# Single-residue edits in a minibinder against a bacterial DUF3168 domain-containing protein

Target, a bacterial DUF3168 domain-containing protein: MEGTISDALEKVREALEGSGGLAESLEALRASYPIPLTDWQETRVEIARAPAEMEEKSRTLKYPRYSIAVEKIQNGRDERFRRFSGTLKVAVEIRVSQDRLDGITESLYWHVDAVRDVIERKAGCLSEGLVLTGEYEVQVEGVKKGGLNFLQSAKVVCPVLMSRR

Starting binder: SSEDEEESRRVMLTLKRYRQIFQALFAAKLELLREIKASSSGETRRELEEQIALIEEVAAVLRPAFRAWLKAVLESDERKAAARRRQ

Modelled complex:
Amino acid sequence: MEGTISDALEKVREALEGSGGLAESLEALRASYPIPLTDWQETRVEIARAPAEMEEKSRTLKYPRYSIAVEKIQNGRDERFRRFSGTLKVAVEIRVSQDRLDGITESLYWHVDAVRDVIERKAGCLSEGLVLTGEYEVQVEGVKKGGLNFLQSAKVVCPVLMSRR
Amino acid sequence: SSEDEEESRRVMLTLKRYRQIFQALFAAKLELLREIKASSSGETRRELEEQIALIEEVAAVLRPAFRAWLKAVLESDERKAAARRRQ
Repeated sequence: MEGTISDALEKVREALEGSGGLAESLEALRASYPIPLTDWQETRVEIARAPAEMEEKSRTLKYPRYSIAVEKIQNGRDERFRRFSGTLKVAVEIRVSQDRLDGITESLYWHVDAVRDVIERKAGCLSEGLVLTGEYEVQVEGVKKGGLNFLQSAKVVCPVLMSRR
Repeated sequence: SSEDEEESRRVMLTLKRYRQIFQALFAAKLELLREIKASSSGETRRELEEQIALIEEVAAVLRPAFRAWLKAVLESDERKAAARRRQ
């Protein structure tokens, strides 16, 4: 139990990776729209941390990639009448890559829509003491040339309320 | 105070119920989408699409209601906290 940041990130990761999460959201989107997405083999969500050592570049990275990190922590005052003692701004980062510029941004937007869908549907209790509000802000970055491919990323930043225990 | 604890329990229960409702609506929608994928009949497909539209209409009403309710809860907490600071 705990109001630790690590626990909150794990609960958000579970919401995205688990039942009713990204995989099913993408399935629903693909069934509803003609999505020009190639196969995604998994919807694994990484918890971002300090860069590890070098990773072999050309063979090991599969896209899209999802990661989460805390972007901001807003500590509320500890007052007897506040149900929630603070807010974590959790960023869900999505990265896409392809060898052509054309269509990369549309591909990114479909994955952003999948993340948005999960956040909206799973708003409420993530666990005792953690509440996903269902609100979010999307930040989209420009396209970059990353080695052999184009890369583009976006963040879906969502508030997670931490209750007093 | 026991009144504050009871209010907190009701808020947490309400949060759980909204999440359960949204999860149930999505599970139903996904099952209908899977049935459409397996369907060979245009009439059956249209009937399933109408059910999906109804689910989406219900979600479209409930999602803003949830957000408004949660906002009111948070504003009430802030008003109570502010009143305490004035003392």

All structures and outcomes described here were predicted computationally rather than measured, and real binding may differ.

## p.Arg86Ala

The p.Arg86Ala variant ranked level with its parent, the starting binder. Neither arginine nor alanine made a stable target contact from this site at the end of the binder's second helix, which probably explains the indifference. The edit was not kept.

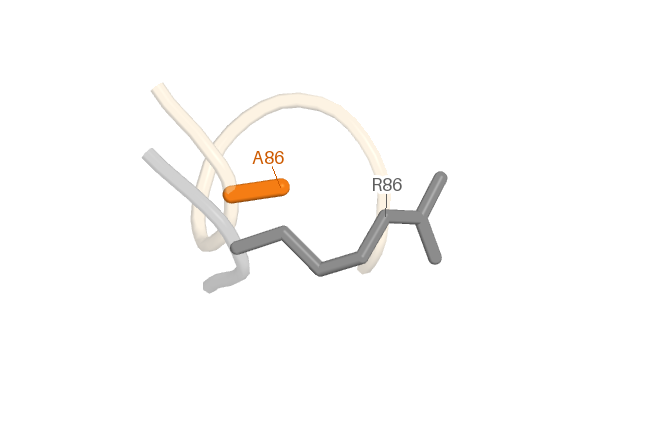
Binder edit p.Arg86Ala, with the old side chain gray and the new one orange; target residues, blue in the close-ups, are too distant to appear here. Throughout, dashed lines are the polar contacts of just the one model drawn; the text goes by what most predictions agree on, which may be fewer bonds.

## p.Arg19Tyr

The p.Arg19Tyr edit was computed to be strongly unfavorable and was discarded. In the parent's first helix, Arg19 lay against target Lys122, despite their like charges, and hydrogen-bonded to the backbone of target Cys125. The variant could not be placed reliably on the target. A rigid ring may have been a poor substitute for a long, flexible hydrogen-bond donor.

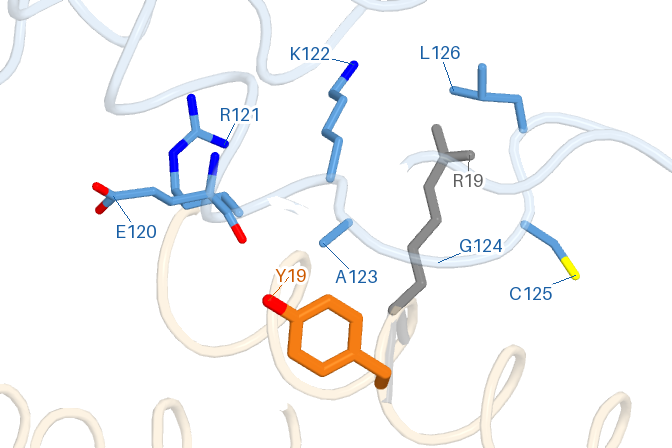
Edit p.Arg19Tyr overlaid on the parent's pose, beside target residues Glu120 through Leu126.

## p.Phe26Ile

With p.Phe26Ile, the binder ranked far worse, and the parent was retained. Phe26, in the first helix, had rested against target Glu24, Ala28 and Arg121, whereas the variant's binding mode was uncertain. The shorter, branched isoleucine probably could not span these target helices as the broad ring did.

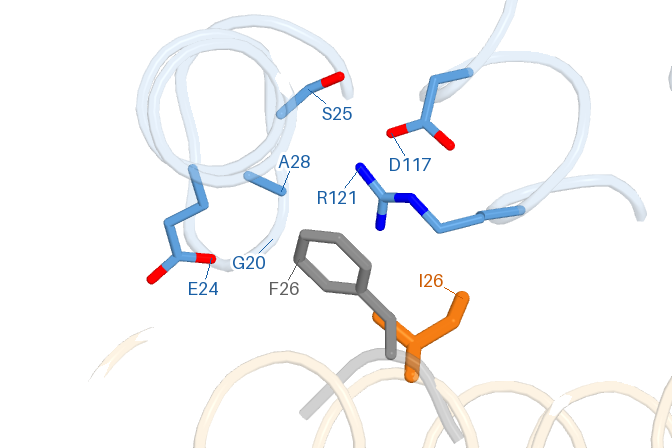
Edit p.Phe26Ile overlaid on the parent's pose, near target Gly20, Glu24, Ala28 and Arg121.

## p.Arg63Gln

The p.Arg63Gln variant underperformed badly in silico and was dropped. Arg63, in the binder's second helix, had lain against target Glu120; with glutamine, no dependable complex was predicted. The loss of reach and positive charge beside an acidic residue was a plausible cause.

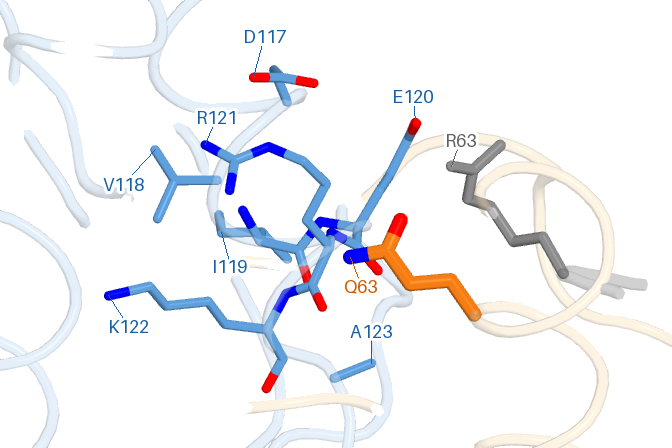
Edit p.Arg63Gln overlaid on the parent's pose, with target residues Asp117 through Ala123.

## p.Lys80Arg

The p.Lys80Arg edit was computed to be neutral and was not adopted. Lys80, in the second helix, had no persistent target contact. Arginine brought its positive charge close to target Arg83, a potentially repulsive pairing that carried no evident cost.

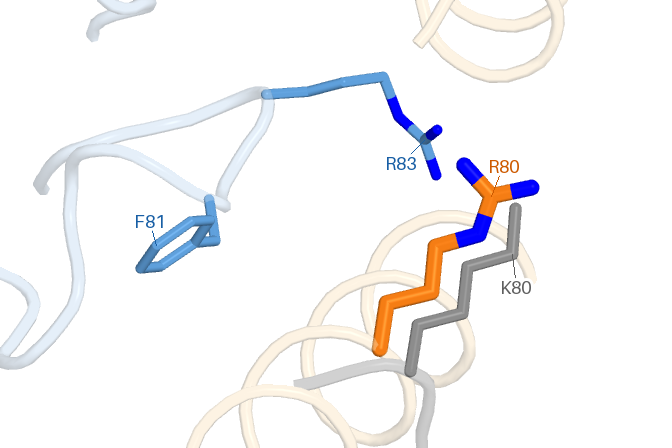
Edit p.Lys80Arg, with target Phe81 and Arg83.

## p.Leu33Phe

The p.Leu33Phe variant was predicted to bind more weakly and was rejected. Like leucine, phenylalanine at this first-helix site touched target Ala28 and Ala31, but binder Leu30 lost its contact with target Ala28. The larger ring may have held the helix away from a surface that leucine already fitted.

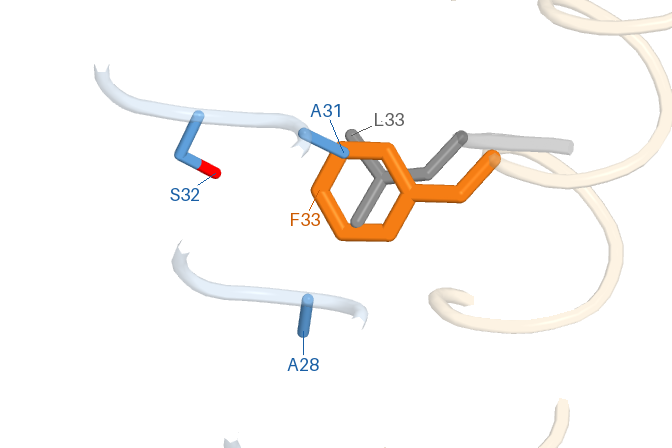
Edit p.Leu33Phe, with target Ala28, Ala31 and Ser32.

## p.Phe66His

For p.Phe66His, the computed effect was highly unfavorable, so the parent stood. Phe66, in the second helix, had covered Ala123 in a target loop, and the variant had no well-defined position on the target. Histidine preserved a ring, but one probably too small and polar for this nonpolar contact.

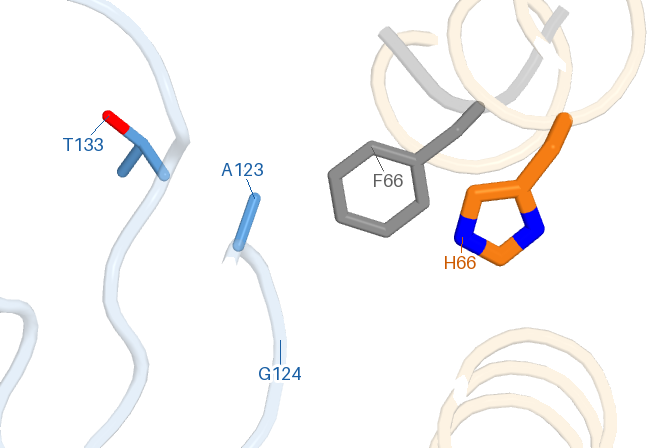
Edit p.Phe66His overlaid on the parent's pose, near target Ala123, Gly124 and Thr133.

## p.Phe66Thr

The p.Phe66Thr variant ranked far below the parent and was set aside. Its placement was also uncertain, leaving no clear counterpart to the contact between binder Phe66 and target Ala123. The failure of both histidine and threonine to replace phenylalanine suggested a need for a large hydrophobic surface.

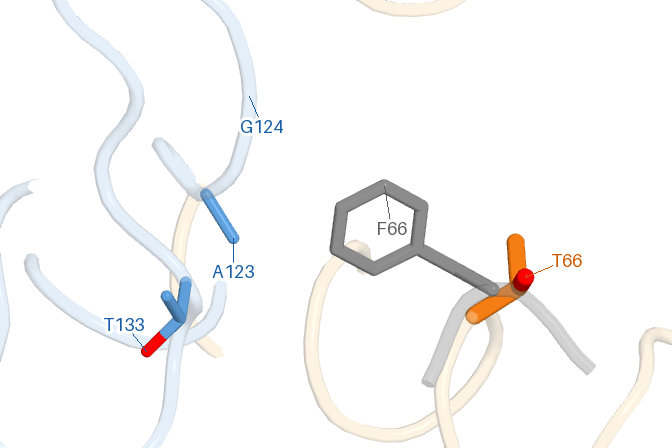
Edit p.Phe66Thr overlaid on the parent's pose, near target Ala123, Gly124 and Thr133.

## p.Arg84Met

The p.Arg84Met edit left the ranking essentially unchanged and was not kept. Methionine leaned on target Phe81 from the end of the second helix, as arginine had, and binder Val73 gained a contact with target Arg83. Packing against the target's ring apparently did not require a charge.

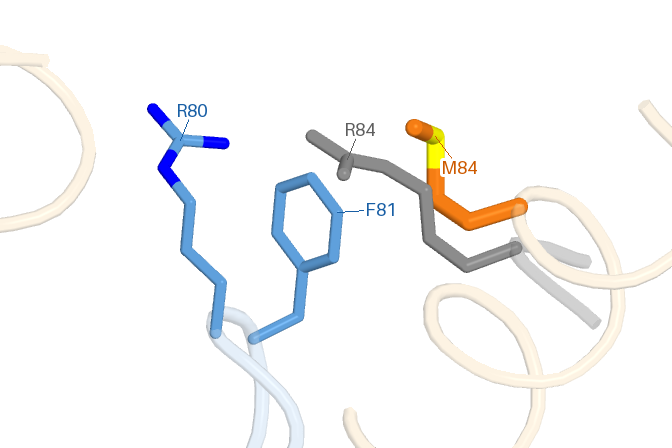
Edit p.Arg84Met, with target Arg80 and Phe81.

## p.Phe22Gln

The p.Phe22Gln variant outperformed the parent in silico and took its place. Both side chains at this first-helix position lay against target Arg121, so the contact changes arose elsewhere. Binder Tyr18 now touched target Ala123, binder Phe26 reached target Gly20, and binder Arg34 formed a salt bridge with target Glu24. The slimmer, polar glutamine may have suited its charged neighbor and let the helix settle closer.

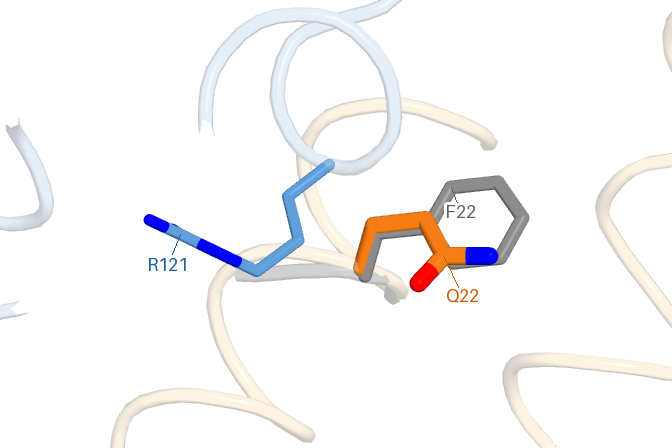
Edit p.Phe22Gln, with target Arg121.

## p.Leu15Ala

Adding p.Leu15Ala to the new parent made little computed difference, and the edit was not carried forward. Leu15, in the first helix, had touched target Cys125 and Val131. Alanine gave up Val131 but contacted target Gly124 and Cys125, with a backbone-to-backbone hydrogen bond to the latter. Binder Glu7, Met12 and Phe66 gained contacts with target Arg83, Gly129 and Gly124, respectively, while binder Arg34 lost its salt bridge to target Glu24. A closer approach may have offset the smaller side chain.

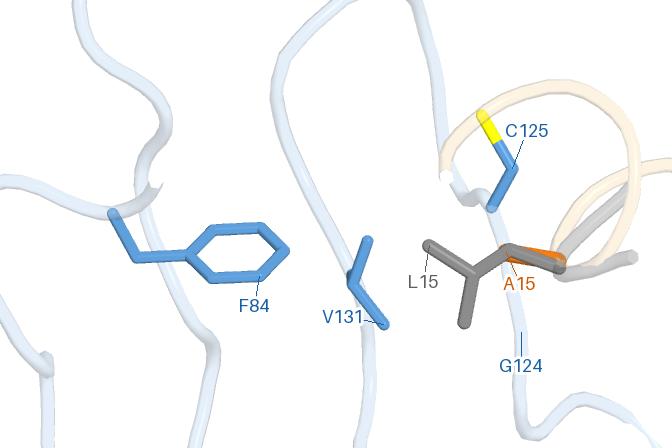
Edit p.Leu15Ala, with target Phe84, Gly124, Cys125 and Val131.

## p.Asp77Glu

The p.Asp77Glu variant performed on a par with the parent in silico, and the parent remained. Asp77, in the second helix, had formed a salt bridge with target Arg83; the longer glutamate instead lay against that residue and hydrogen-bonded to its backbone. Binder Ser8 gained a hydrogen bond to the same arginine, and binder Glu7 lost its salt bridge to it. These exchanges appeared to cancel out.

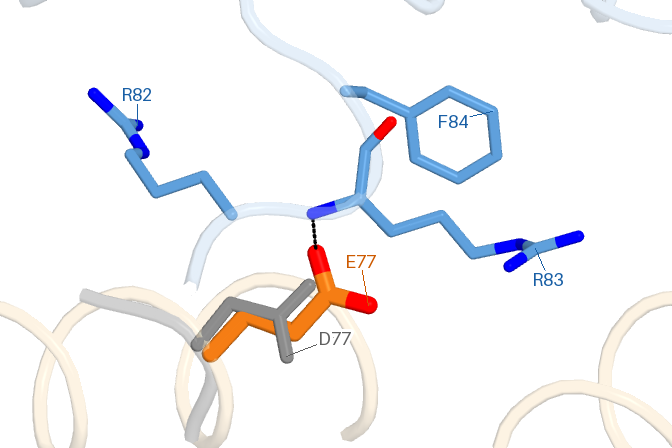
Edit p.Asp77Glu, with target Arg82, Arg83 and Phe84.

## p.Pro64Ala

With p.Pro64Ala, the binder was predicted to bind more tightly, and this variant became the parent. Neither residue made a lasting target contact, so the effect was presumably indirect. Proline lacks the amide hydrogen used in helical hydrogen bonding, and alanine may have made the second helix more regular.

New hydrogen bonds joined binder Ser8 to target Arg83, binder Tyr18 to the backbone of target Glu120, and binder Arg63 to the backbone of target Gly134. Binder Arg19 lost its contact with target Leu126, and binder Arg34 its salt bridge with target Glu24.

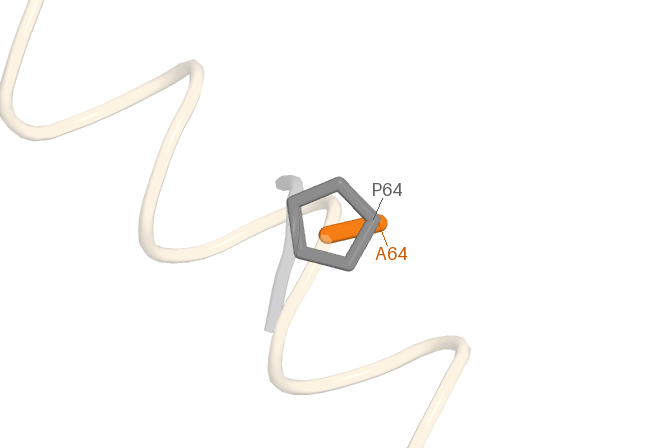
Edit p.Pro64Ala, with no target residue near enough to be shown.

## p.Phe66Met

The p.Phe66Met variant ranked worse than the updated parent and was not retained. Where phenylalanine had sat against target Ala123, methionine only grazed target Ala123 and Thr133. A salt bridge between neighboring binder Arg67 and target Glu135 also disappeared. Taken with histidine and threonine, this suggested that the site needed both hydrophobicity and the breadth of a phenyl ring.

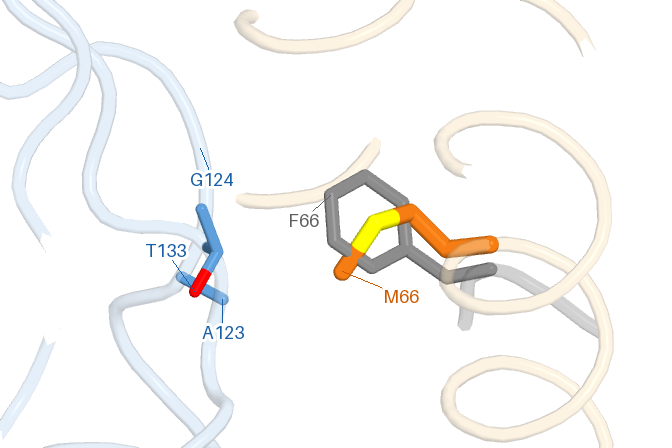
Edit p.Phe66Met, with target Ala123, Gly124 and Thr133.

## p.Lys16Glu

No appreciable change was computed for p.Lys16Glu, and the parent was kept. Lysine and glutamate both touched target Cys125 from the first helix. The contact probably relied on the aliphatic stem they share, making the terminal charge unimportant.

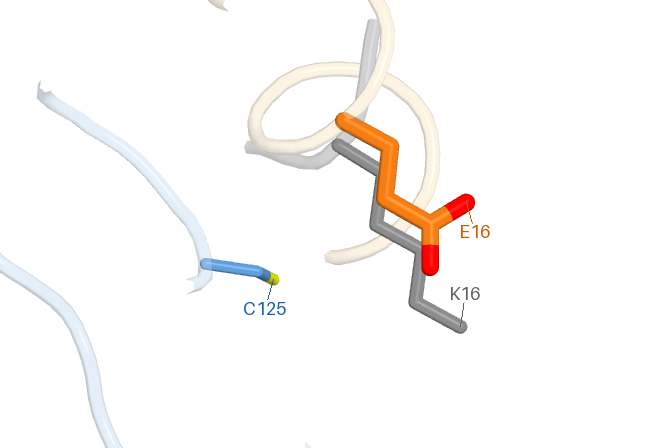
Edit p.Lys16Glu, with target Cys125.

## p.Arg19Met

The p.Arg19Met edit was computed to be unfavorable and was rejected. Methionine lay against target Gly124 and Cys125, but lacked arginine's contact with target Lys122 and its hydrogen bond to the target Cys125 backbone. Binder Tyr18 and Arg63 also lost their hydrogen bonds to the target backbone, and binder Arg67 its salt bridge to target Glu135. As with tyrosine, the result suggested that arginine's hydrogen bond was worth more than relief from a nearby like charge.

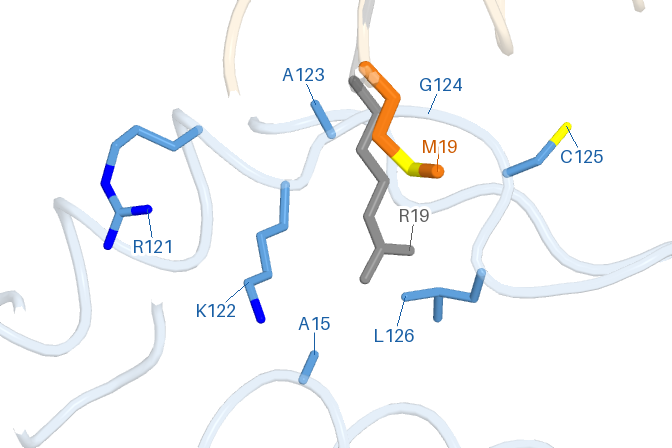
Edit p.Arg19Met, with target Ala15 and Arg121 through Leu126.

## p.Tyr18Phe

The p.Tyr18Phe variant underperformed in silico, leaving the parent in place. Tyr18, in the first helix, had hydrogen-bonded to the backbone of target Glu120 and touched target Ala123; phenylalanine held no stable target contact. Binder Phe66 gained a contact with target Gly124, but the links from binder Arg63 to target Gly134 and from binder Arg67 to target Glu135 were lost. The hydroxyl probably anchored the ring and helped to position the surrounding interface.

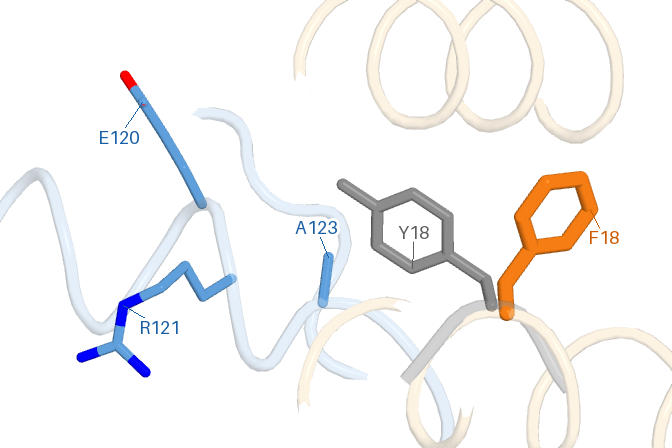
Edit p.Tyr18Phe, with target Glu120, Arg121 and Ala123.

## The best design and what the target favored

The best design carried p.Phe22Gln and p.Pro64Ala. It ranked far better than the starting binder, and its interface was predicted with confidence.

Final binder: SSEDEEESRRVMLTLKRYRQIQQALFAAKLELLREIKASSSGETRRELEEQIALIEEVAAVLRAAFRAWLKAVLESDERKAAARRRQ

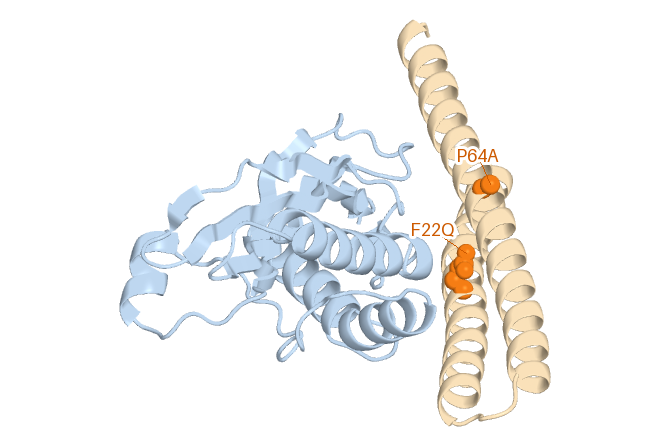
The final complex, with the target pale blue, the binder pale orange and the side chains that differ from the start as orange spheres.

The predictions favored a binder that gripped target Glu120 through Cys125 with both helices. On the polar side, they preferred binder Tyr18 and Arg19 as hydrogen-bond donors to the target backbone, and binder Arg63 for its reach and charge beside target Glu120. For packing, they preferred phenyl rings at binder position 26, against target Glu24, Ala28 and Arg121, and at position 66, over target Ala123. Leucine suited binder position 33 against the target's helical alanines, glutamine suited position 22 beside target Arg121, and alanine was favored over proline at position 64.

Binder positions 15, 16, 77, 80, 84 and 86 tolerated the edits tried, without computed gain. Other modelled contacts, including binder Leu74 on target Phe84 and Leu161, were not tested by direct edits. The predictions argued against removing the hydrogen-bond donors, shrinking or polarizing the rings at binder positions 26 and 66, adding bulk at position 33, or replacing Arg19 merely because a target lysine lay nearby.